The target is a response regulator from Mesorhizobium.

Target sequence: MLSPVVLVVEDEELISWNLEAELVEAGYTVALARSCAEAADFLDTHWPDVAVLDVRLSDGECIDAAKKLYANGVPFIVHSAFPPTDIDVAFRPGTSVSKPGGISDIVAEVTRLTASTKEPF

Starting binder: SKEAVRYLKEFERLFDEFVEAMEKGDKKKIKKLRKELIEVATKLAKAIGEEKVVKKLADEDAVLAKEDEYFLIVFYHLLNFLKFKVRKLQ

Predicted structure:
């Protein structure tokens, strides 16, 4: 049995190291992307079980990544310092978790999303 | 180690003061606490061997360039990350 894969898209390493540590402790394999370009490269060759997306990255907003995840049925969490009304509609299918107090909420939501996508049989 | 636990407690105390200063809009205290937070976080990271964190914090200009609210978010996560690492050493 392979561990579920979580793609974490976050350009602030101090945040991403915290997310990775908590998710790995919870039993997940974590792939890190530090830009929208890195996320797009990952999604060209891999399909994660869940993604955690920051809205604001150094190379803009990862709108195309959000669209690709949605189109391929990959659930995602929007981990944002901004209210939901301030983000692009492409992120709307995702579940919003506010910064900063959201790490345990992110782990819990990843767990819920991976359980709800388990195979039919 | 006892040294890591001491630095963690100091980091927690300074972070609480920083949150309070942010709530009050005390700009001078905010500026002072940001520098103290970088210092204590660096000492803690050194004490527990988190060299990636030490290297990241050594670029003080990049860390201090963050807006206050984003600095709060980053240091909240850094505190929890280092706290998690201290727990793992026990």
């Amino acid at each position: 049995m392979l561990s579920p894969v979580v793609l974490v898209v976050e350009d602030e390493e101090l945040i991403s190291w915290n997310l990775e540590a908590e998710l790995v402790e919870a039993g997940y394999t974590v792939a890190l992307a530090r830009s929208c370009a890195e996320a797009a490269d990952f999604l060209d060759t891999h399909w994660p079980d869940v993604a955690v997306l920051d809205v604001r990255l150094s190379d803009g907003e990862c709108i195309d990544a959000a669209k690709k995840l949605y189109a391929n049925g990959v659930p995602f969490i929007v981990h944002s310092a901004f209210p939901p009304t301030d983000i692009d509609v492409a992120f709307r299918p995702g579940t919003s978790v506010s910064k900063p107090g959201g790490i345990s909420d992110i782990v819990a939501e990843v767990t819920r999303l991976t359980a709800s996508t388990k195979e039919p049989f | 180690s006892k040294e890591a636990v001491r630095y963690l407690k100091e980091f927690e105390r300074l972070f609480d003061e920083f949150v309070e200063a942010m709530e009050k809009g005390d700009k001078k205290k905010i500026k002072k606490l940001r520098k103290e937070l970088i210092e204590v976080a660096t000492k803690l990271a050194k004490a527990i061997g988190e060299e990636k964190v030490v290297k990241k914090l050594a670029d003080e200009d990049a860390v201090l360039a963050k807006e206050d609210e984003y600095f709060l978010i980053v240091f909240y996560h850094l505190l929890n990350f280092l706290k998690f690492k201290v727990r793992k050493l026990q």

All structures and binding outcomes here were estimated by computation, and none has been measured.

The first step made L57Q+F84L, and the resulting binder was predicted to stick far worse than the starting design, our initial baseline. The binder's Leu57 had only grazed the target's Leu14, while its Phe84 had rested against the target's Ala21, Glu22 and Glu25. The variant could not be placed reliably on the target, so its new contacts were unknown and neither mutation could be singled out.

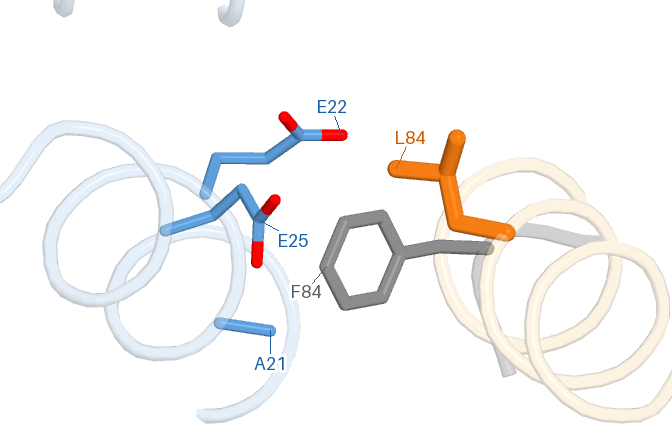
F84L near the target's Ala21, Glu22 and Glu25, with the variant overlaid on the earlier pose, the old side chain gray, the new one orange and target residues blue. Throughout, dashed lines are the polar contacts of just the one model drawn; only those that persist from model to model count as bonds in the text.

The predicted effect of K52W+Y70R was strongly negative. The binder's Lys52 had leaned on the target's Trp17, and its Tyr70 had brushed the acidic stretch from Glu10 to Glu12. Arginine might seem a natural partner for those acids, but no dependable pose emerged to show such a pairing.

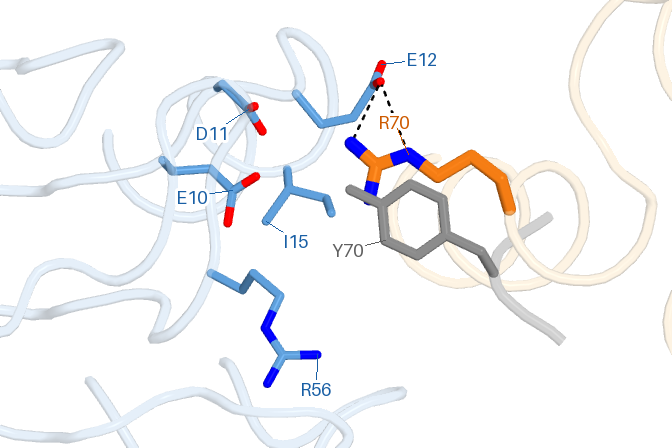
Y70R with the target's Glu10, Asp11, Glu12 and Ile15.

Next, K56Y+H77Y+F84R lowered predicted binding. The binder's Lys56 had formed salt bridges with the target's Glu12 and Glu13, and its His77 had hydrogen-bonded to the target's Asn18 while touching Ile15 and Ile103. Tyrosine cannot replace lysine's charge, but with three interface residues changed and the pose uncertain, the cause stayed open.

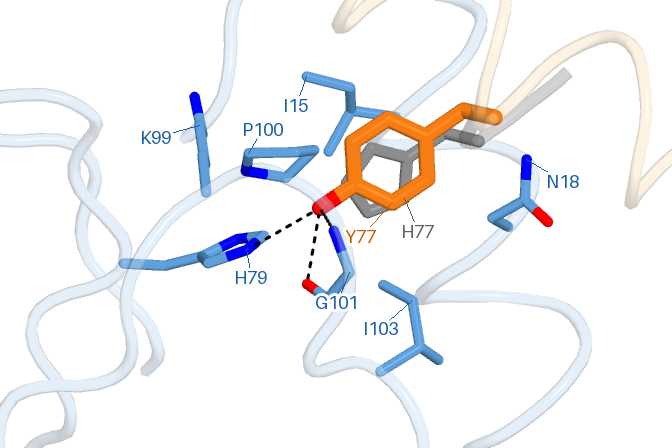
H77Y among the target's Ile15, Asn18, His79 and Ile103.

For the I73K+Y76L+F84I variant, computed affinity declined steeply. The binder's Ile73 and Tyr76 had together covered the target loop of Lys99, Pro100 and Gly101. A lysine at binder position 73 could have brought a like charge near that Lys99, though the model gave no trustworthy arrangement to check this against.

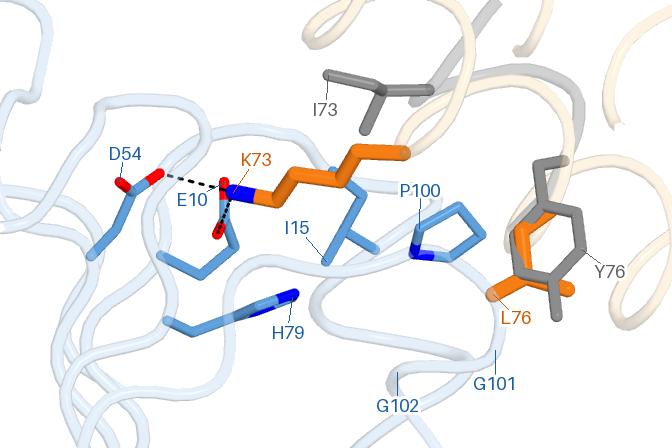
I73K and Y76L near the target's Pro100 and Gly101.

K56R+F81W rendered the binder less sticky in the prediction. Arginine kept the charge of the binder's Lys56, and tryptophan kept the aromatic character of its Phe81, which had lain against the target's Trp17, Asn18 and Ala21. Both replacements were bulkier and may have fitted poorly, but their placement was unresolved.

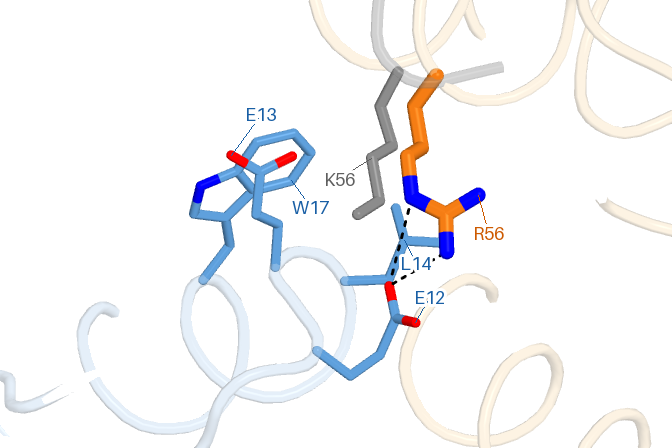
K56R with the target's Glu12, Glu13, Leu14 and Trp17.

Following Y70W+Y76K+F81Y, the binder was expected to bind about as strongly as before. Its Trp70 gained a hydrogen bond to the target's Glu12, and its Tyr81 kept the contacts phenylalanine had made. However, the binder's Lys76 only skimmed the target's Pro100, and its Lys66 lost a salt bridge to the target's Glu12. Gains and losses may have cancelled, and the baseline stayed.

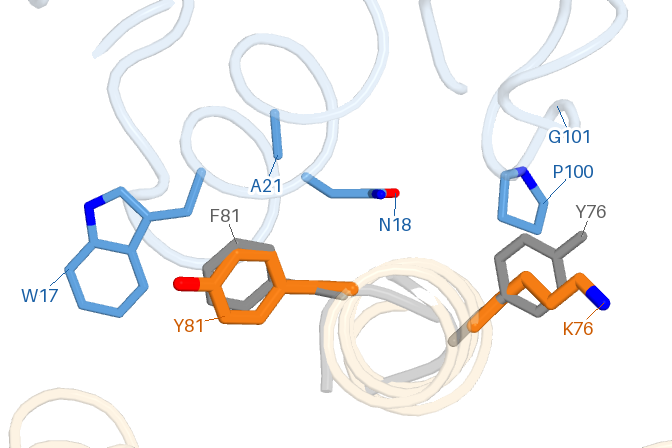
F81Y and Y76K with the target's Trp17, Asn18, Ala21, Pro100 and Gly101.

The binder bearing V74I+F84Y was predicted to stick worse than the baseline. Its Val74, on the fifth helix that supplied most of the interface, had nestled against the target's Glu12 and Leu14. Each mutation added little bulk, a methylene in one case and a hydroxyl in the other, and without a credible pose the loss went unexplained.

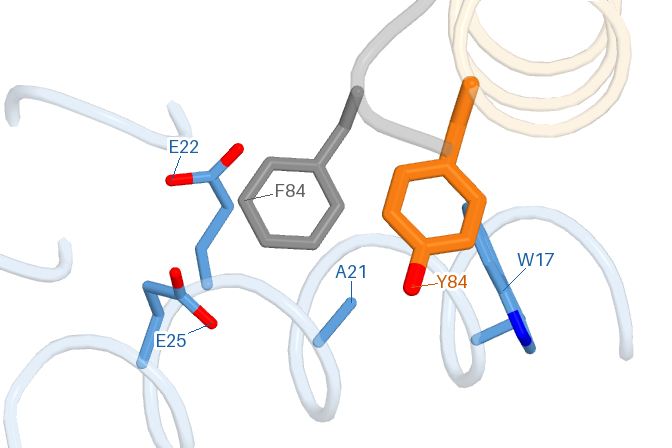
F84Y beside the target's Ala21, Glu22 and Glu25.

The computed effect of V53I+H77F+L78W was sharply negative. The binder's Val53 had touched the target's Trp17, and its Leu78 the target's Leu14. Tryptophan may have crowded the latter spot, and phenylalanine could not make the side-chain hydrogen bond of the binder's His77. Both ideas remained guesses, since the complex was not modelled convincingly.

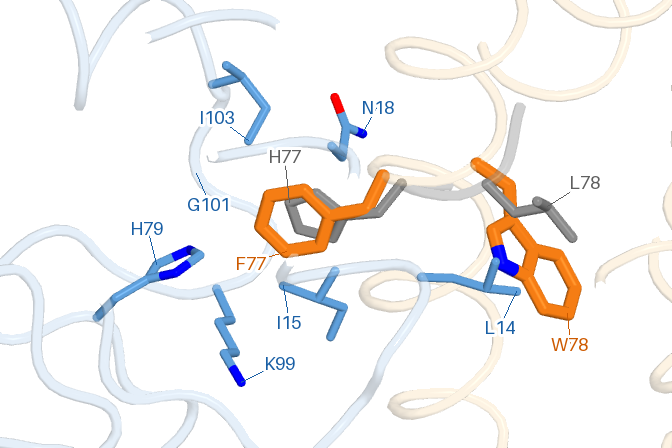
H77F and L78W near the target's Leu14, Ile15, Asn18 and Ile103.

K56R+F84I then cut predicted binding heavily, again leaving the pose in doubt. The mutations altered the binder's salt-bridging lysine and the ring that had faced the target's Ala21, Glu22 and Glu25. Each had already appeared in a losing combination, but neither had been tried alone.

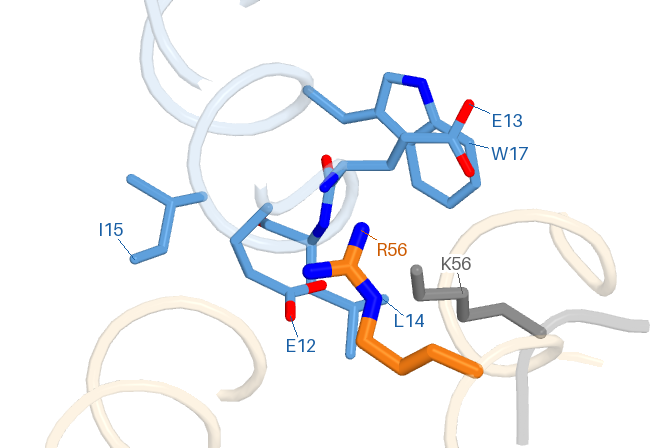
K56R overlaid on the earlier pose, near the target's Glu12, Glu13, Leu14 and Trp17.

With L57V+V74R, modelled affinity fell a long way. Both of the original binder residues had been near the target's Leu14. Swapping a compact valine for a long, charged arginine plausibly disturbed that greasy contact, even with the target's Glu12 close by, although no reliable structure confirmed it.

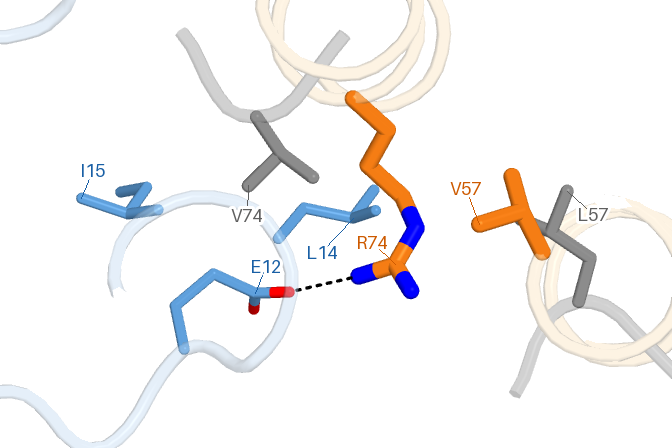
V74R and L57V around the target's Glu12, Leu14 and Ile15.

D61E+H77Y made the binder stickier in the prediction and became the new baseline. Binder position 61 had no lasting contact with the target before or after. The binder's Tyr77 gave up histidine's hydrogen bond to the target's Asn18, but kept Ile15 and Ile103, reached Lys99 and Pro100, and hydrogen-bonded to His79 and the backbone of Gly101. Elsewhere, the binder's Lys56 picked up the target's Trp17, and its Tyr70 hydrogen-bonded to the target's Glu12.

A longer ring with a polar tip appeared to suit this partly greasy, partly polar site. H77Y was not isolated, though, and its earlier appearance with K56Y+F84R showed that it did not guarantee a gain.

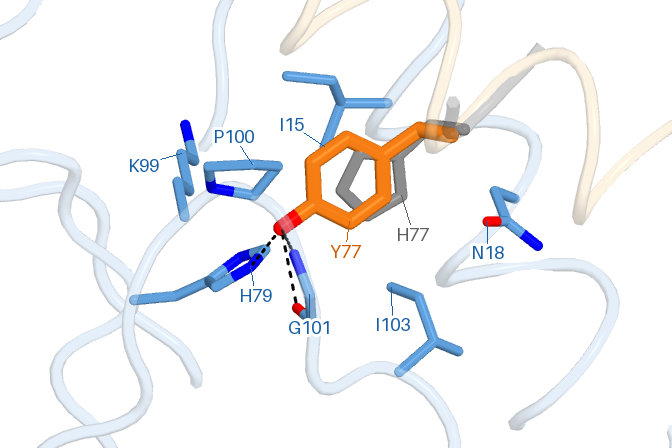
H77Y with the target's Ile15, His79, Lys99, Pro100, Gly101 and Ile103.

Following K56Y+Y70E, predicted binding was about as strong as in the new baseline, which was retained. The binder's Tyr56 traded lysine's salt bridges for a hydrogen bond to the target's Glu12 and still lay against Leu14 and Trp17. The binder's Glu70 lost tyrosine's hydrogen bond and put a negative charge near that same Glu12. New hydrogen bonds from the binder's Asn80 to the target's Asn18 and Glu22 may have compensated.

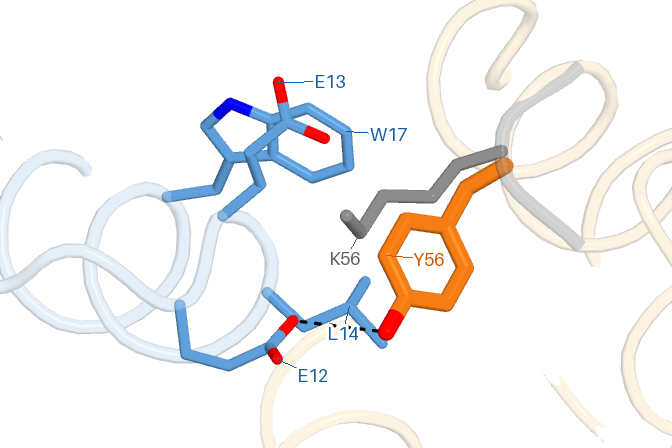
K56Y with the target's Glu12, Glu13, Leu14 and Trp17.

The binder carrying V74N+F81I was expected to hold the target less well. Its Asn74 kept the target's Leu14 but lost Glu12, and its Ile81 no longer reached the target's Ala21. The binder's Lys52 also left the target's Trp17, and its Lys56 lost Leu14 and the Glu12 salt bridge. New contacts did form, including hydrogen bonds from the binder's Asn80 and the backbone of its Ile81, but apparently could not offset the looser fit.

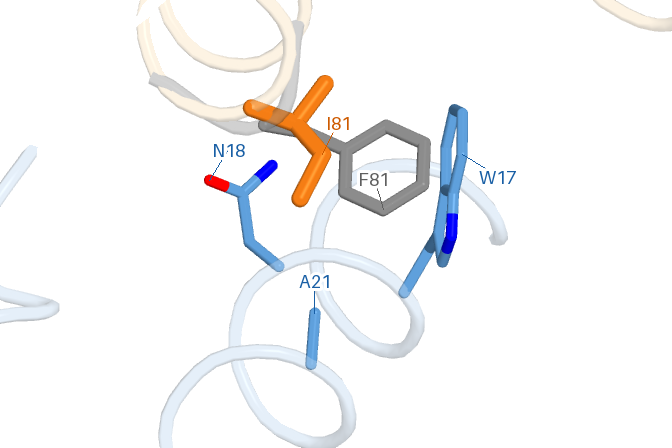
F81I with the target's Trp17, Asn18 and Ala21.

The effect of K56R+Y76K on predicted binding was negative. The binder's Arg56 held on to the target's Glu12 and Leu14 but lost Glu13 and Trp17, so keeping the charge did not keep the fit. Its Lys76 once more made only glancing contact with the target's Pro100, where tyrosine had covered both Pro100 and Gly101. Either loss could have mattered.

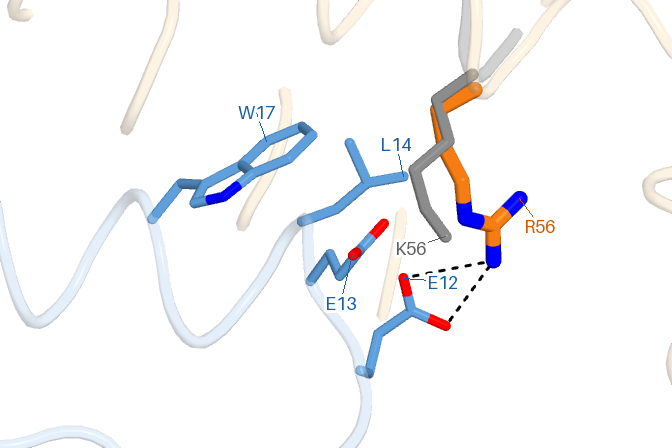
K56R beside the target's Glu12, Glu13, Leu14 and Trp17.

F15Y+K52R raised predicted binding substantially, and this variant took over as the baseline. Binder position 15, in the first helix, made no consistent target contact with either residue, and the binder's Arg52 lay against the target's Trp17 just as lysine had. Arginine's flat, charged end can stack well on a tryptophan ring, but the contacts did not explain a gain this large.

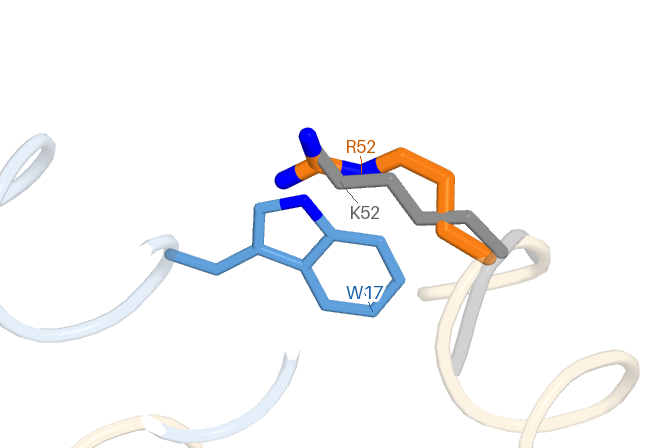
K52R next to the target's Trp17.

For I48V+Y76N+F84L, computed affinity improved, and the mutations were kept. Binder position 48 had no regular contact with the target either way. The binder's Asn76 stayed against the target's Pro100 and added a hydrogen bond to the backbone of Gly101, a good job for a short amide beside a loop. Its Leu84 touched only the target's Ala21, giving up Glu22 and Glu25. F84L had also been in the first step's losing pair, so its own effect remained unclear.

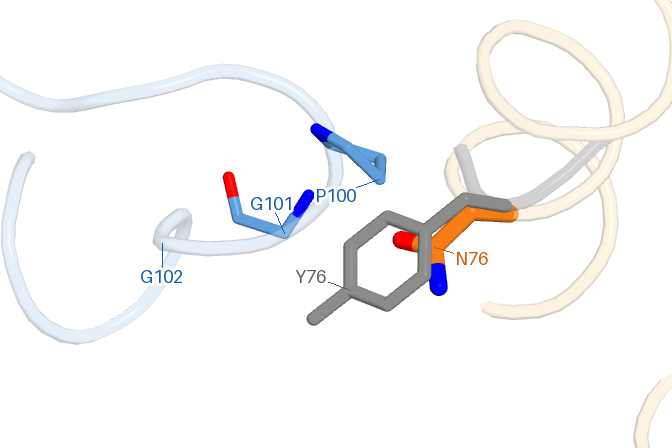
Y76N with the target's Pro100, Gly101 and Gly102.

That variant was the best overall, with a confidently modelled interface and predicted binding far better than the start. It carried F15Y+I48V+K52R+D61E+Y76N+H77Y+F84L.

Final binder: SKEAVRYLKEFERLYDEFVEAMEKGDKKKIKKLRKELIEVATKLAKAVGEERVVKKLADEEAVLAKEDEYFLIVFNYLLNFLKLKVRKLQ

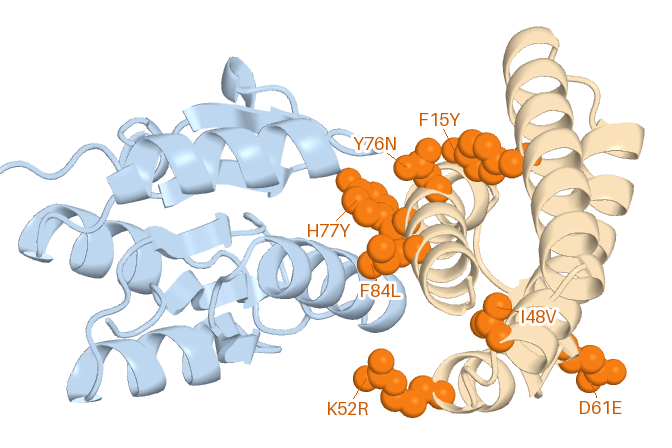
The final complex, with the target pale blue, the binder pale orange and side chains that differ from the start as orange spheres.

For this target, the predictions favored a binder helix spanning two surfaces. On the target's Lys99 to Gly101 loop, they favored the binder's hydrophobic Ile73 together with side chains able to hydrogen-bond to the backbone: a short Asn76, and a Tyr77 that also reached the target's Ile15, His79 and Ile103. On the target helix, they favored the binder's aliphatic Val74 and Leu78 against Leu14, and an aromatic at binder position 81 across Trp17, Asn18 and Ala21, with leucine sufficient at position 84.

Around that core, the favored binder placed Arg52 and Val53 against the target's Trp17 and matched target acids with lysines, Lys56 for Glu12 and Glu13 and Lys88 for Glu25. Tyrosine at binder position 56 was tolerated in one combination, whereas every variant with arginine there lost ground. The predictions also argued against polar or charged residues at binder position 74, isoleucine at 84, and lysine at 76, which scarcely engaged the loop. Since every step changed several residues, these preferences rest on combinations, and none was established for a mutation alone.